# Side-chain replacements in a minibinder against an EthD family reductase

The target is an EthD family reductase from an Alphaproteobacteria bacterium.

Target sequence (possibly one domain of the protein): MDHAKPQGKHMFKAIFALRRKPGMSQAEFRDFWLNDHAPKVAKIPGLRKYVVDIARDEEADRRVDGYATVWFDDQAAFQAGFGGDYARTEVLPNNANFNRMDEILTLDVTEHVIR

Starting minibinder: MSAEEKLEVMALIKEIMKEPYEDAKREAKAAYKEAKERGDEERAAELKSLIKDLIAFFMLFIIYMNFLRQEVEEELEEENQ

The two are predicted to dock like this:
């Protein structure tokens, strides 16, 4: 007898690469992101998972200082969350305080867990 | 328009929009500072809200352009197969 496994639900996952503002130390960037910005992002409606990865070492000039990864049920949920009233008033403007918004790289991805 | 030409135009649009955004933000912040210095708290609050809106719209513009670029890059790969 063939046992077909249920297919899992595919999440929308996007990765944002952030570069710290000129004149900001790596420690200042990390502290602002984790203590001020990330708690606000965590409240975005529809956000299922949120991970922040920040470079460990100090570099005088780094193209990317950290990554934000977000998971939503689908692309529509992401658009409703990030384009909604809360994100537009409390989250998106906050980016101007710690990163170079015009240099943000964005990639929606397929996730492949190997181990 | 080819996928390659679309990518070039999109890069140009992002570059063109940066200066108007920065100019508008600078002007709004200067007006905010003037309102605060003269004690006009109602106008200062209005300008602070406008500055927040301007920043949020630019951030959404960057995100939207990045997703559109990814769609066009997928189109380009299909054209090269």
């Amino acid at each position: 007898m063939d046992h077909a496994k249920p297919q899992g639900k595919h999440m929308f996952k996007a990765i944002f690469a952030l570069r710290r503002k000129p004149g900001m130390s790596q420690a200042e960037f990390r502290d602002f992101w984790l203590n001020d910005h990330a708690p606000k992002v965590a409240k975005i409606p529809g956000l299922r998972k949120y991970v922040v990865d920040i470079a460990r070492d100090e570099e005088a000039d780094r193209r990317v200082d950290g990554y934000a990864t977000v998971w939503f049920d689908d692309q529509a949920a992401f658009q409703a969350g990030f384009g909604g009233d809360y994100a537009r008033t409390e989250v998106l403007p906050n980016n101007a305080n710690f990163n170079r918004m015009d240099e943000i790289l964005t990639l929606d991805v397929t996730e492949h867990v190997i181990r | 328009m080819s996928a390659e030409e679309k990518l070039e135009v999109m890069a140009l649009i992002k570059e063109i929009m940066k200066e108007p955004y920065e100019d508008a933000k600078r002007e709004a912040k200067a007006a905010y500072k003037e309102a605060k210095e003269r004690g006009d708290e109602e106008r200062a609050a209005e300008l602070k809200s406008l500055i927040k809106d301007l920043i949020a719209f630019f951030m959404l513009f960057i995100i939207y352009m990045n997703f559109l670029r990814q769609e066009v890059e997928e189109e380009l790969e299909e054209e090269n197969q």

All structures and binding effects here are computed estimates that would need confirming by experiment.

## Trial 1

Ala56→Trp, Ile62→Lys and Asn66→Thr go into the binder's second helix, and the variant badly underperforms the starting design in silico. Originally, Ala56 rests against target Arg88 and Pro93, Ile62 against target Asp102, and Asn66 hydrogen-bonds to target Thr106 and the backbone of Ile104. The variant has no reliably predicted binding position. Tryptophan may be too bulky and threonine too short, but the three effects cannot be separated. The starting design remains the current lead.

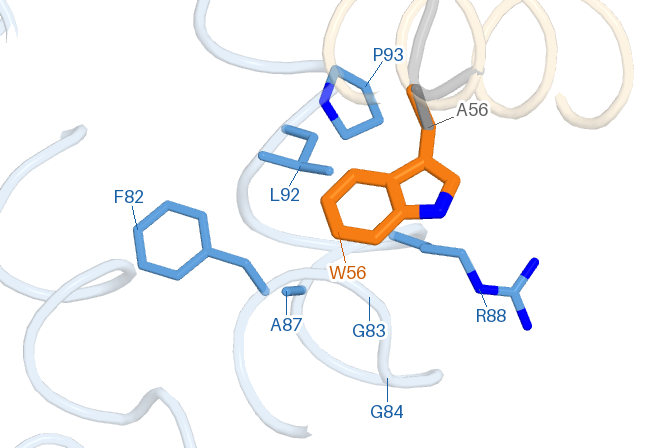
Ala56→Trp laid onto the earlier design's pose near target Arg88 and Pro93, with the old side chain gray, the new one orange and target residues blue. In every panel, a dashed line is a polar contact in that particular model; a bond that most other predictions lack is treated as absent in the text.

## Trial 2

Met59→Ala, in the second helix, leaves predicted binding about the same. Methionine reaches target Leu92, Asn95, Met101 and Ile104, while alanine keeps only Leu92. Elsewhere, binder Phe67 picks up target Ala14. A side chain with such a broad footprint can apparently be dispensable, although trimming it gains nothing and the current lead keeps methionine.

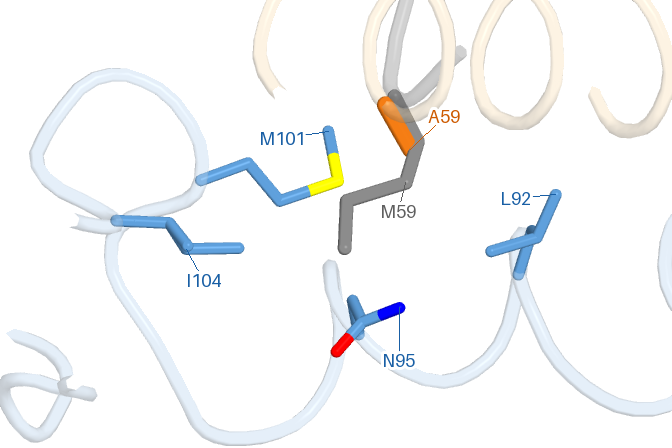
Met59→Ala with target Leu92, Asn95, Met101 and Ile104.

## Trial 3

With Leu60→Lys, the binder is about as likely to bind, by the model. Leucine lies against target Arg88 and Leu92, and lysine retains just Leu92. Its hydrocarbon stem probably stands in for part of the leucine while the charged tip stays in water. The replacement is not kept.

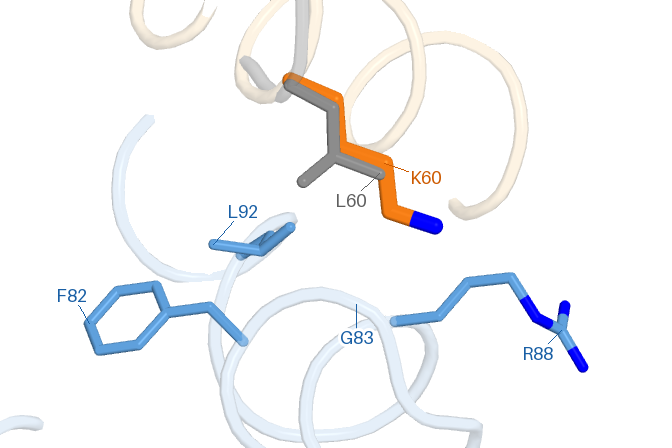
Leu60→Lys with target Phe82, Arg88 and Leu92.

## Trial 4

Ala56→Val, Asn66→Gln and Phe67→Ile together make predicted binding far weaker. In the current lead, Phe67 sits among target Phe12, Phe78, Thr106 and Asp108, next to the hydrogen bonds of binder Asn66, while Ala56 meets target Arg88 and Pro93. The model cannot place the variant with confidence. Extra bulk at 56, a longer amide at 66 or the missing ring at 67 could each be responsible. All three are dropped.

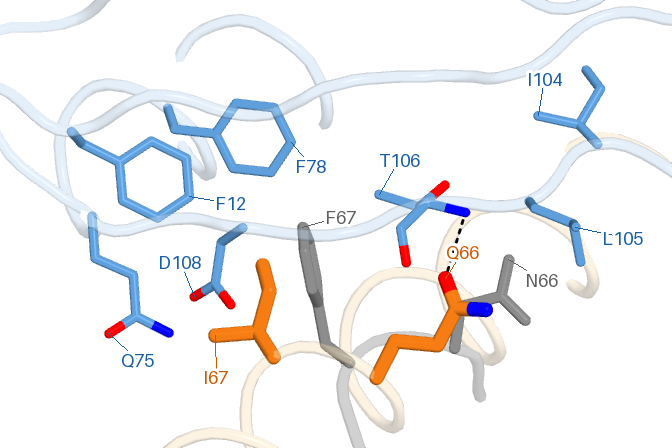
Phe67→Ile and Asn66→Gln with target Phe12, Phe78, Ile104, Thr106 and Asp108.

## Trial 5

Met65→His, also in the second helix, outperforms the current lead in silico. Neither residue has a stable contact with the target. Two contacts appear elsewhere: binder Lys14 hydrogen-bonds to the backbone of target Asp102, and binder Phe67 touches target Ala14. Histidine may subtly change how the binder's helices sit, but that is an inference. This variant becomes the current lead.

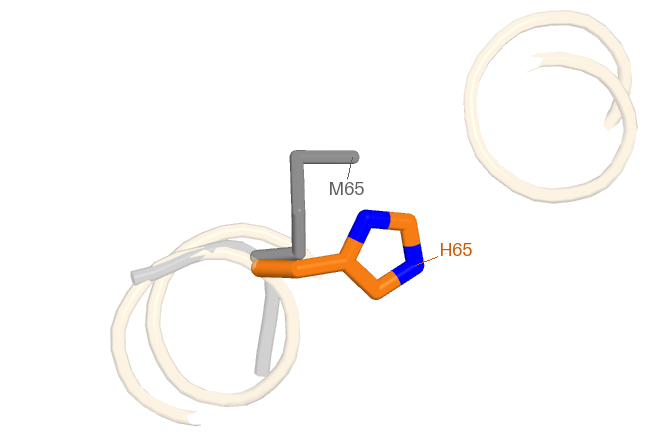
Met65→His, with no target residue near enough to draw.

## Trial 6

Combining Tyr21→Trp in the first helix with Ile55→Val and Phe67→Lys in the second makes the binder much less likely to bind, by the model. Trp21 still touches target Met101, and Val55 keeps target Pro93, Ala96 and Met101. Lys67 retains target Phe78 and forms a salt bridge with Asp108, but loses Phe12, Ala14 and Thr106. The hydrogen bond from binder Lys14 to target Asp102 also disappears, as do the Ile62 contact with Asp102 and the Asn66 hydrogen bond to Thr106.

A charge pair may be a poor trade for a ring in a partly aromatic site, though position 67 is not tested alone here. The current lead stays.

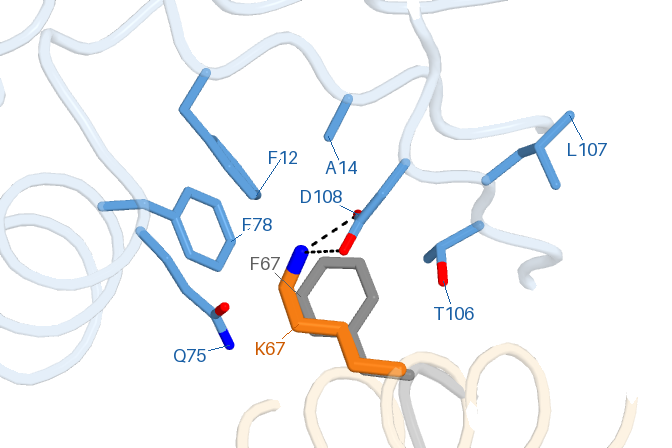
Phe67→Lys with target Phe12, Ala14, Phe78, Thr106 and Asp108.

## Trial 7

Predicted binding is stronger with Ala3→Pro, Pro20→Lys and Tyr64→Lys. Positions 3 and 20, in the first helix, make no lasting target contact before or after. Tyr64 leans on target Gln79, a contact that lysine gives up, and binder Phe58 gains target Met101. Proline is generally easier to accommodate at the start of a helix than within it, so the first helix may benefit, but no single replacement can be credited. All three enter the current lead.

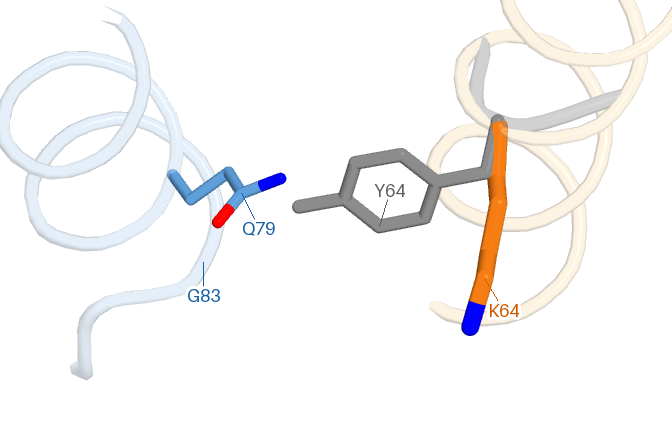
Tyr64→Lys with target Gln79 and Gly83.

## Trial 8

Phe58→Arg underperforms in silico by a wide margin. The phenylalanine, in the second helix, covers target Met101 and Asp102. Arginine exchanges that packing for a salt bridge with Asp102. Binder Tyr21 loses target Met101, Lys14 and Ile62 lose their contacts with Asp102, and binder Glu22 ends up near the like-charged Asp102. The ring seems to support a whole cluster of interactions that one salt bridge cannot replace. Phe58 stays.

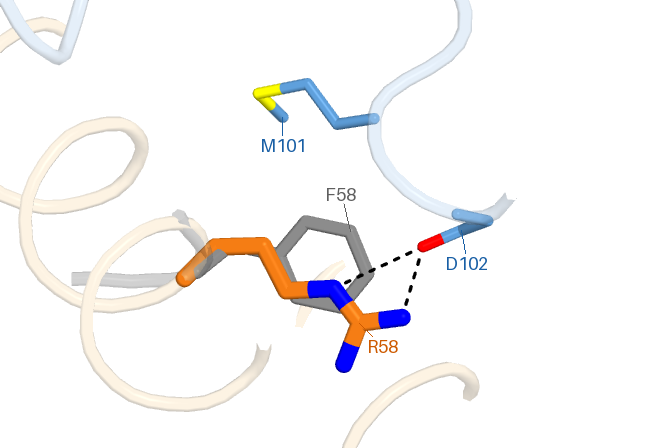
Phe58→Arg with target Met101 and Asp102.

## Trial 9

Arg38→Lys in the first helix, together with the reversions Lys64→Tyr and His65→Met, gives weaker predicted binding. None of these positions holds a consistent target contact in either design, so the contacts offer no explanation. The result agrees with the earlier gain from His65, without showing which replacement matters. The current lead is unchanged.

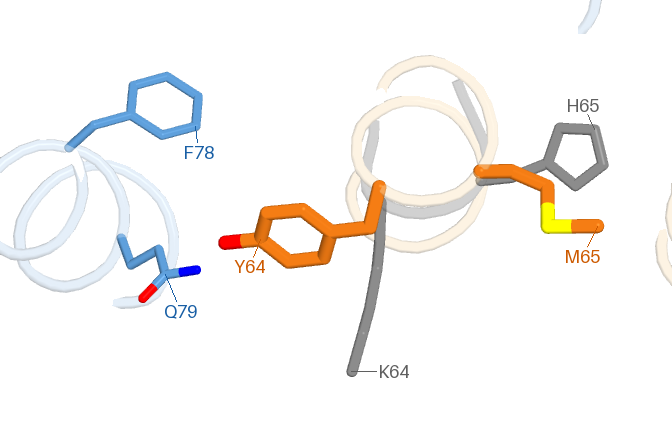
Lys64→Tyr and His65→Met with target Phe78 and Gln79.

## Trial 10

A variant with Lys52→Ser, Ile55→His and Gln70→Asn performs on a par with the current lead in silico. Ser52 keeps target Pro93 but lacks the lysine's hydrogen bond to the Thr89 backbone. His55 holds target Pro93 and Ala96 while losing Met101. Gln70 touches target Asp108 and hydrogen-bonds to its backbone, whereas the shorter Asn70 bonds to the Thr106 backbone. These sites toward the ends of the contact surface look adaptable, although opposing effects could be cancelling. None of the three is carried forward.

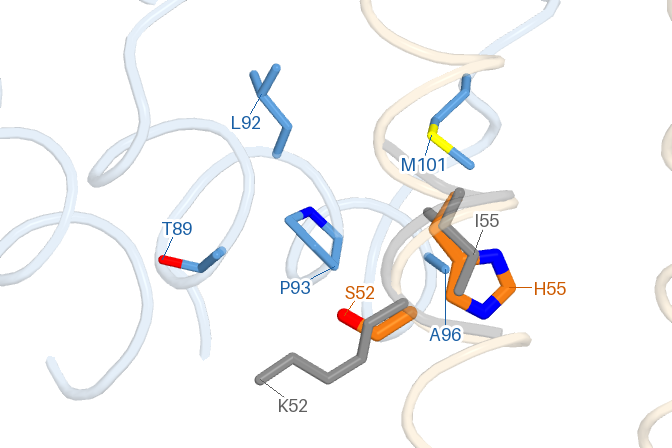
Ile55→His and Lys52→Ser with target Thr89, Pro93, Ala96 and Met101.

## Trial 11

Ile63→Val makes no real difference to predicted binding. Isoleucine nestles against target Phe16 and Phe78. Valine touches Phe16 and Phe82 instead, and binder Leu60 also gains Phe82. This aromatic patch appears able to settle around a slightly smaller hydrophobic side chain. The current lead keeps isoleucine.

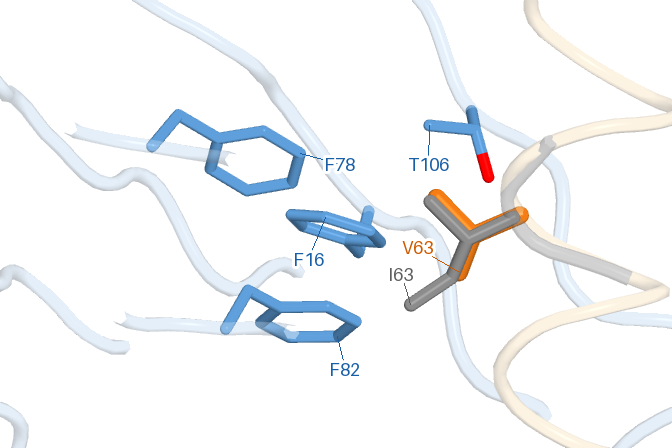
Ile63→Val with target Phe16, Phe78 and Phe82.

## Trial 12

After Ile62→Leu, the binder is less likely to bind, by the model. Both isomers contact target Met101 and Asp102, and the only contact lost is the distant hydrogen bond from binder Lys52 to the target's Thr89 backbone. That does little to explain the drop. Isoleucine branches closer to the backbone, and its shape may simply fit better here. It is retained.

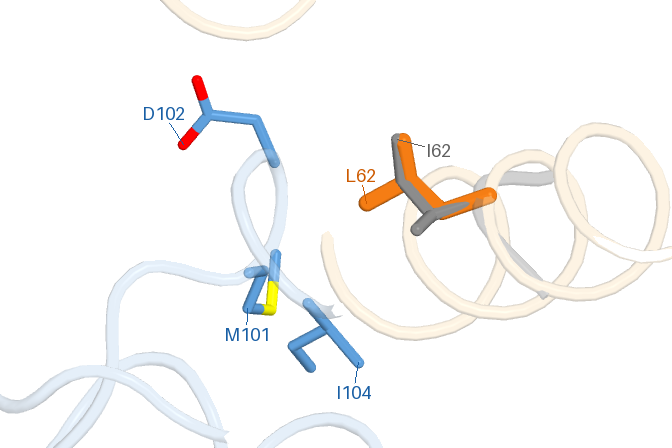
Ile62→Leu with target Met101, Asp102 and Ile104.

## Trial 13

Phe67→Val on its own weakens predicted binding. The ring spans target Phe12, Ala14, Phe78, Thr106 and Asp108, but valine only grazes Gln75 and Asp108. Hydrophobic character alone seems insufficient: the site probably needs the reach and flat face of phenylalanine, which also fits the results for the combinations containing Ile67 and Lys67. The current lead stays.

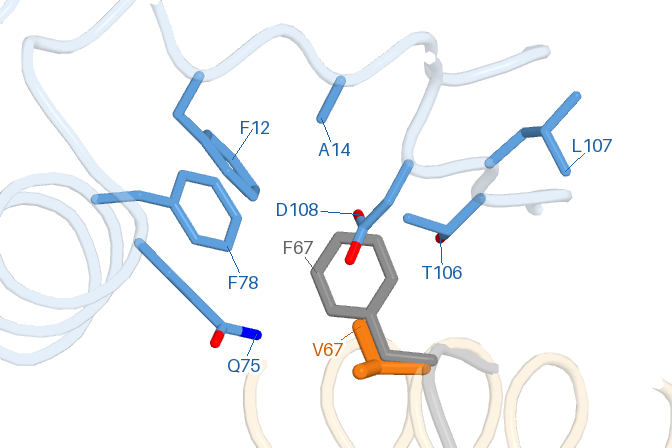
Phe67→Val with target Phe12, Ala14, Gln75, Phe78, Thr106 and Asp108.

## Trial 14

Lys14→Leu, Ile63→Gly and Phe67→Trp produce a variant that severely underperforms in silico. No dependable bound arrangement emerges, so only the old contacts offer clues. Leucine cannot make Lys14's side-chain hydrogen bond to the target's Asp102 backbone. Glycine removes the side chain facing target Phe16 and Phe78, and it tends to destabilize helices. Tryptophan may overfill the site at 67. The blame cannot be divided, and none is kept.

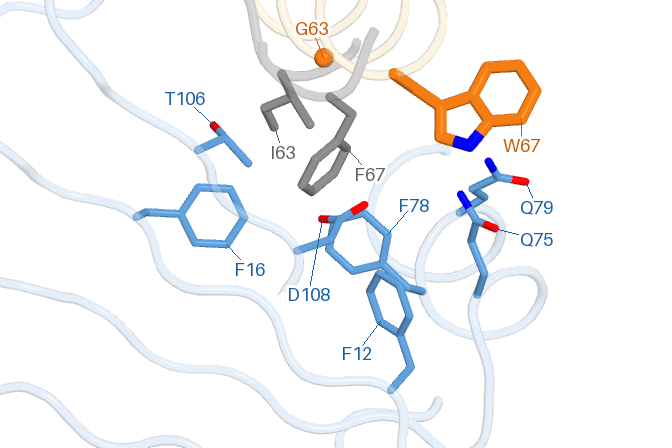
Phe67→Trp and Ile63→Gly with target Phe12, Phe16, Phe78, Thr106 and Asp108.

## Trial 15

With Ala56→Ile alone, predicted binding is much weaker. Isoleucine touches the same target residues as alanine, Arg88 and Pro93. Binder Leu60 loses Arg88, however, and Lys52 gains packing against target Thr89. The larger side chain probably disturbs a close approach between the binder's second helix and the target's helical surface, consistent with the combinations that put tryptophan or valine here. Ala56 remains.

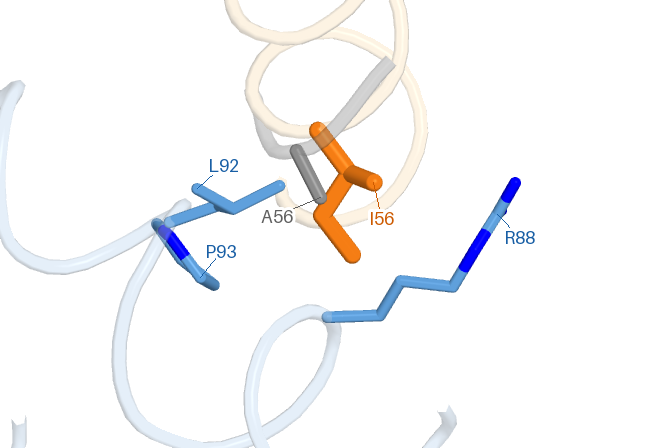
Ala56→Ile with target Arg88, Leu92 and Pro93.

## Trial 16

Ile62→Gln leaves the binder far less likely to bind, by the model. Glutamine hydrogen-bonds to the backbone of target Met101 but gives up isoleucine's packing on Met101 and Asp102. Binder Phe58 loses Met101 too, and the hydrogen bonds from Lys14 to target Asp102 and from Lys52 to target Thr89 vanish. Taken with the leucine result and the combination containing Lys62, this suggests a site that wants both a nonpolar side chain and a particular shape. Ile62 stays in the current lead.

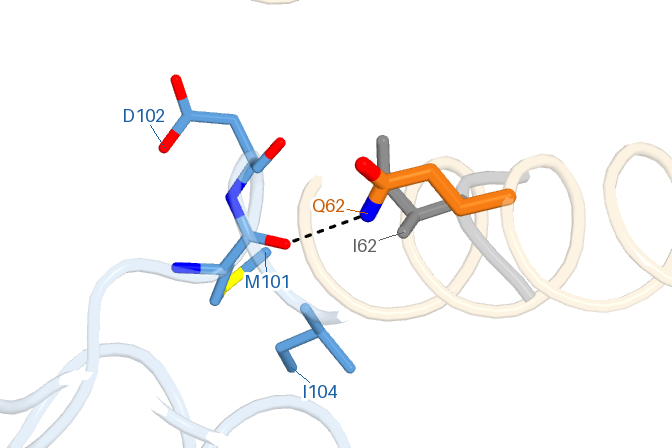
Ile62→Gln with target Met101, Asp102 and Ile104.

## Trial 17

Leu54→Ile, in the second helix, makes predicted binding stronger. Neither side chain is in regular contact with the target, and the hydrogen bond from binder Lys52 to the target's Thr89 backbone is lost, so that bond appears dispensable. The contacts do not account for the gain, which might come from packing within the binder. The variant becomes the current lead.

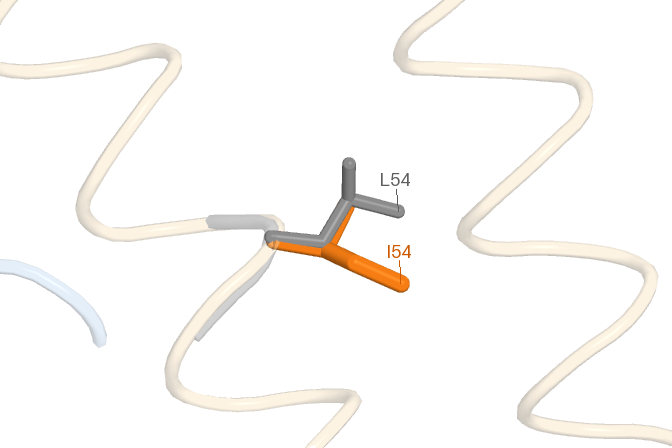
Leu54→Ile, with no target residue close enough to show.

## Trial 18

Leu68→Gly performs much like the current lead in silico. This second-helix position has no persistent target contact with either residue, which probably explains the tolerance despite glycine's low helix propensity. Leucine is kept.

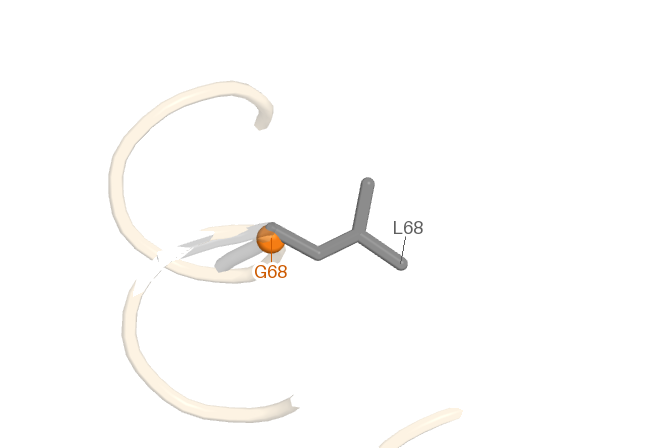
Leu68→Gly, with no target residue within drawing range.

## The resulting design

The best design is the one from trial 17, carrying Ala3→Pro, Pro20→Lys, Leu54→Ile, Tyr64→Lys and Met65→His. It far outperforms the starting design in silico, and its interface is predicted with confidence.

Final sequence: MSPEEKLEVMALIKEIMKEKYEDAKREAKAAYKEAKERGDEERAAELKSLIKDIIAFFMLFIIKHNFLRQEVEEELEEENQ

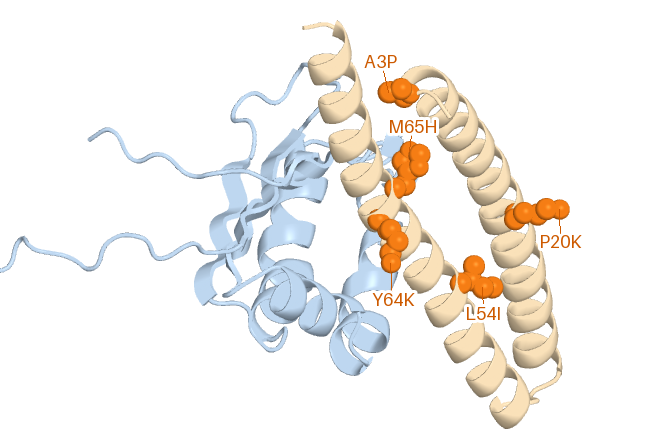
The final complex, with the target pale blue, the binder pale orange and side chains that differ from the start as orange spheres.

## What this target wants from a binder

The predictions favor keeping the existing contact face and tuning the positions around it. None of the five retained side chains steadily touches the target, so their benefit is presumably indirect.

Four binder positions stand out in single replacements. Position 56 favors a small residue, alanine, against target Arg88 and Pro93. Positions 58 and 62 favor phenylalanine and isoleucine over target Met101 and Asp102, with Lys14, Lys18 and Tyr21 from the first helix completing that patch. Position 67 favors phenylalanine, between target Phe78 and the strand residues Phe12, Ala14, Thr106 and Asp108.

Asn66 hydrogen-bonds to target Ile104 and Thr106 and is sensible to keep, although it is never replaced alone. Position 63 accepts isoleucine or valine against the target's phenylalanines. Positions 59, 60 and 68 tolerate the replacements tried, as do 52, 55 and 70 when changed together.

The predictions argue against adding bulk at 56, shrinking the ring at 67, or swapping even to leucine at 62. They also disfavor trading nonpolar packing at 58 or 62 for a salt bridge or hydrogen bond, even with a partner close at hand on the target.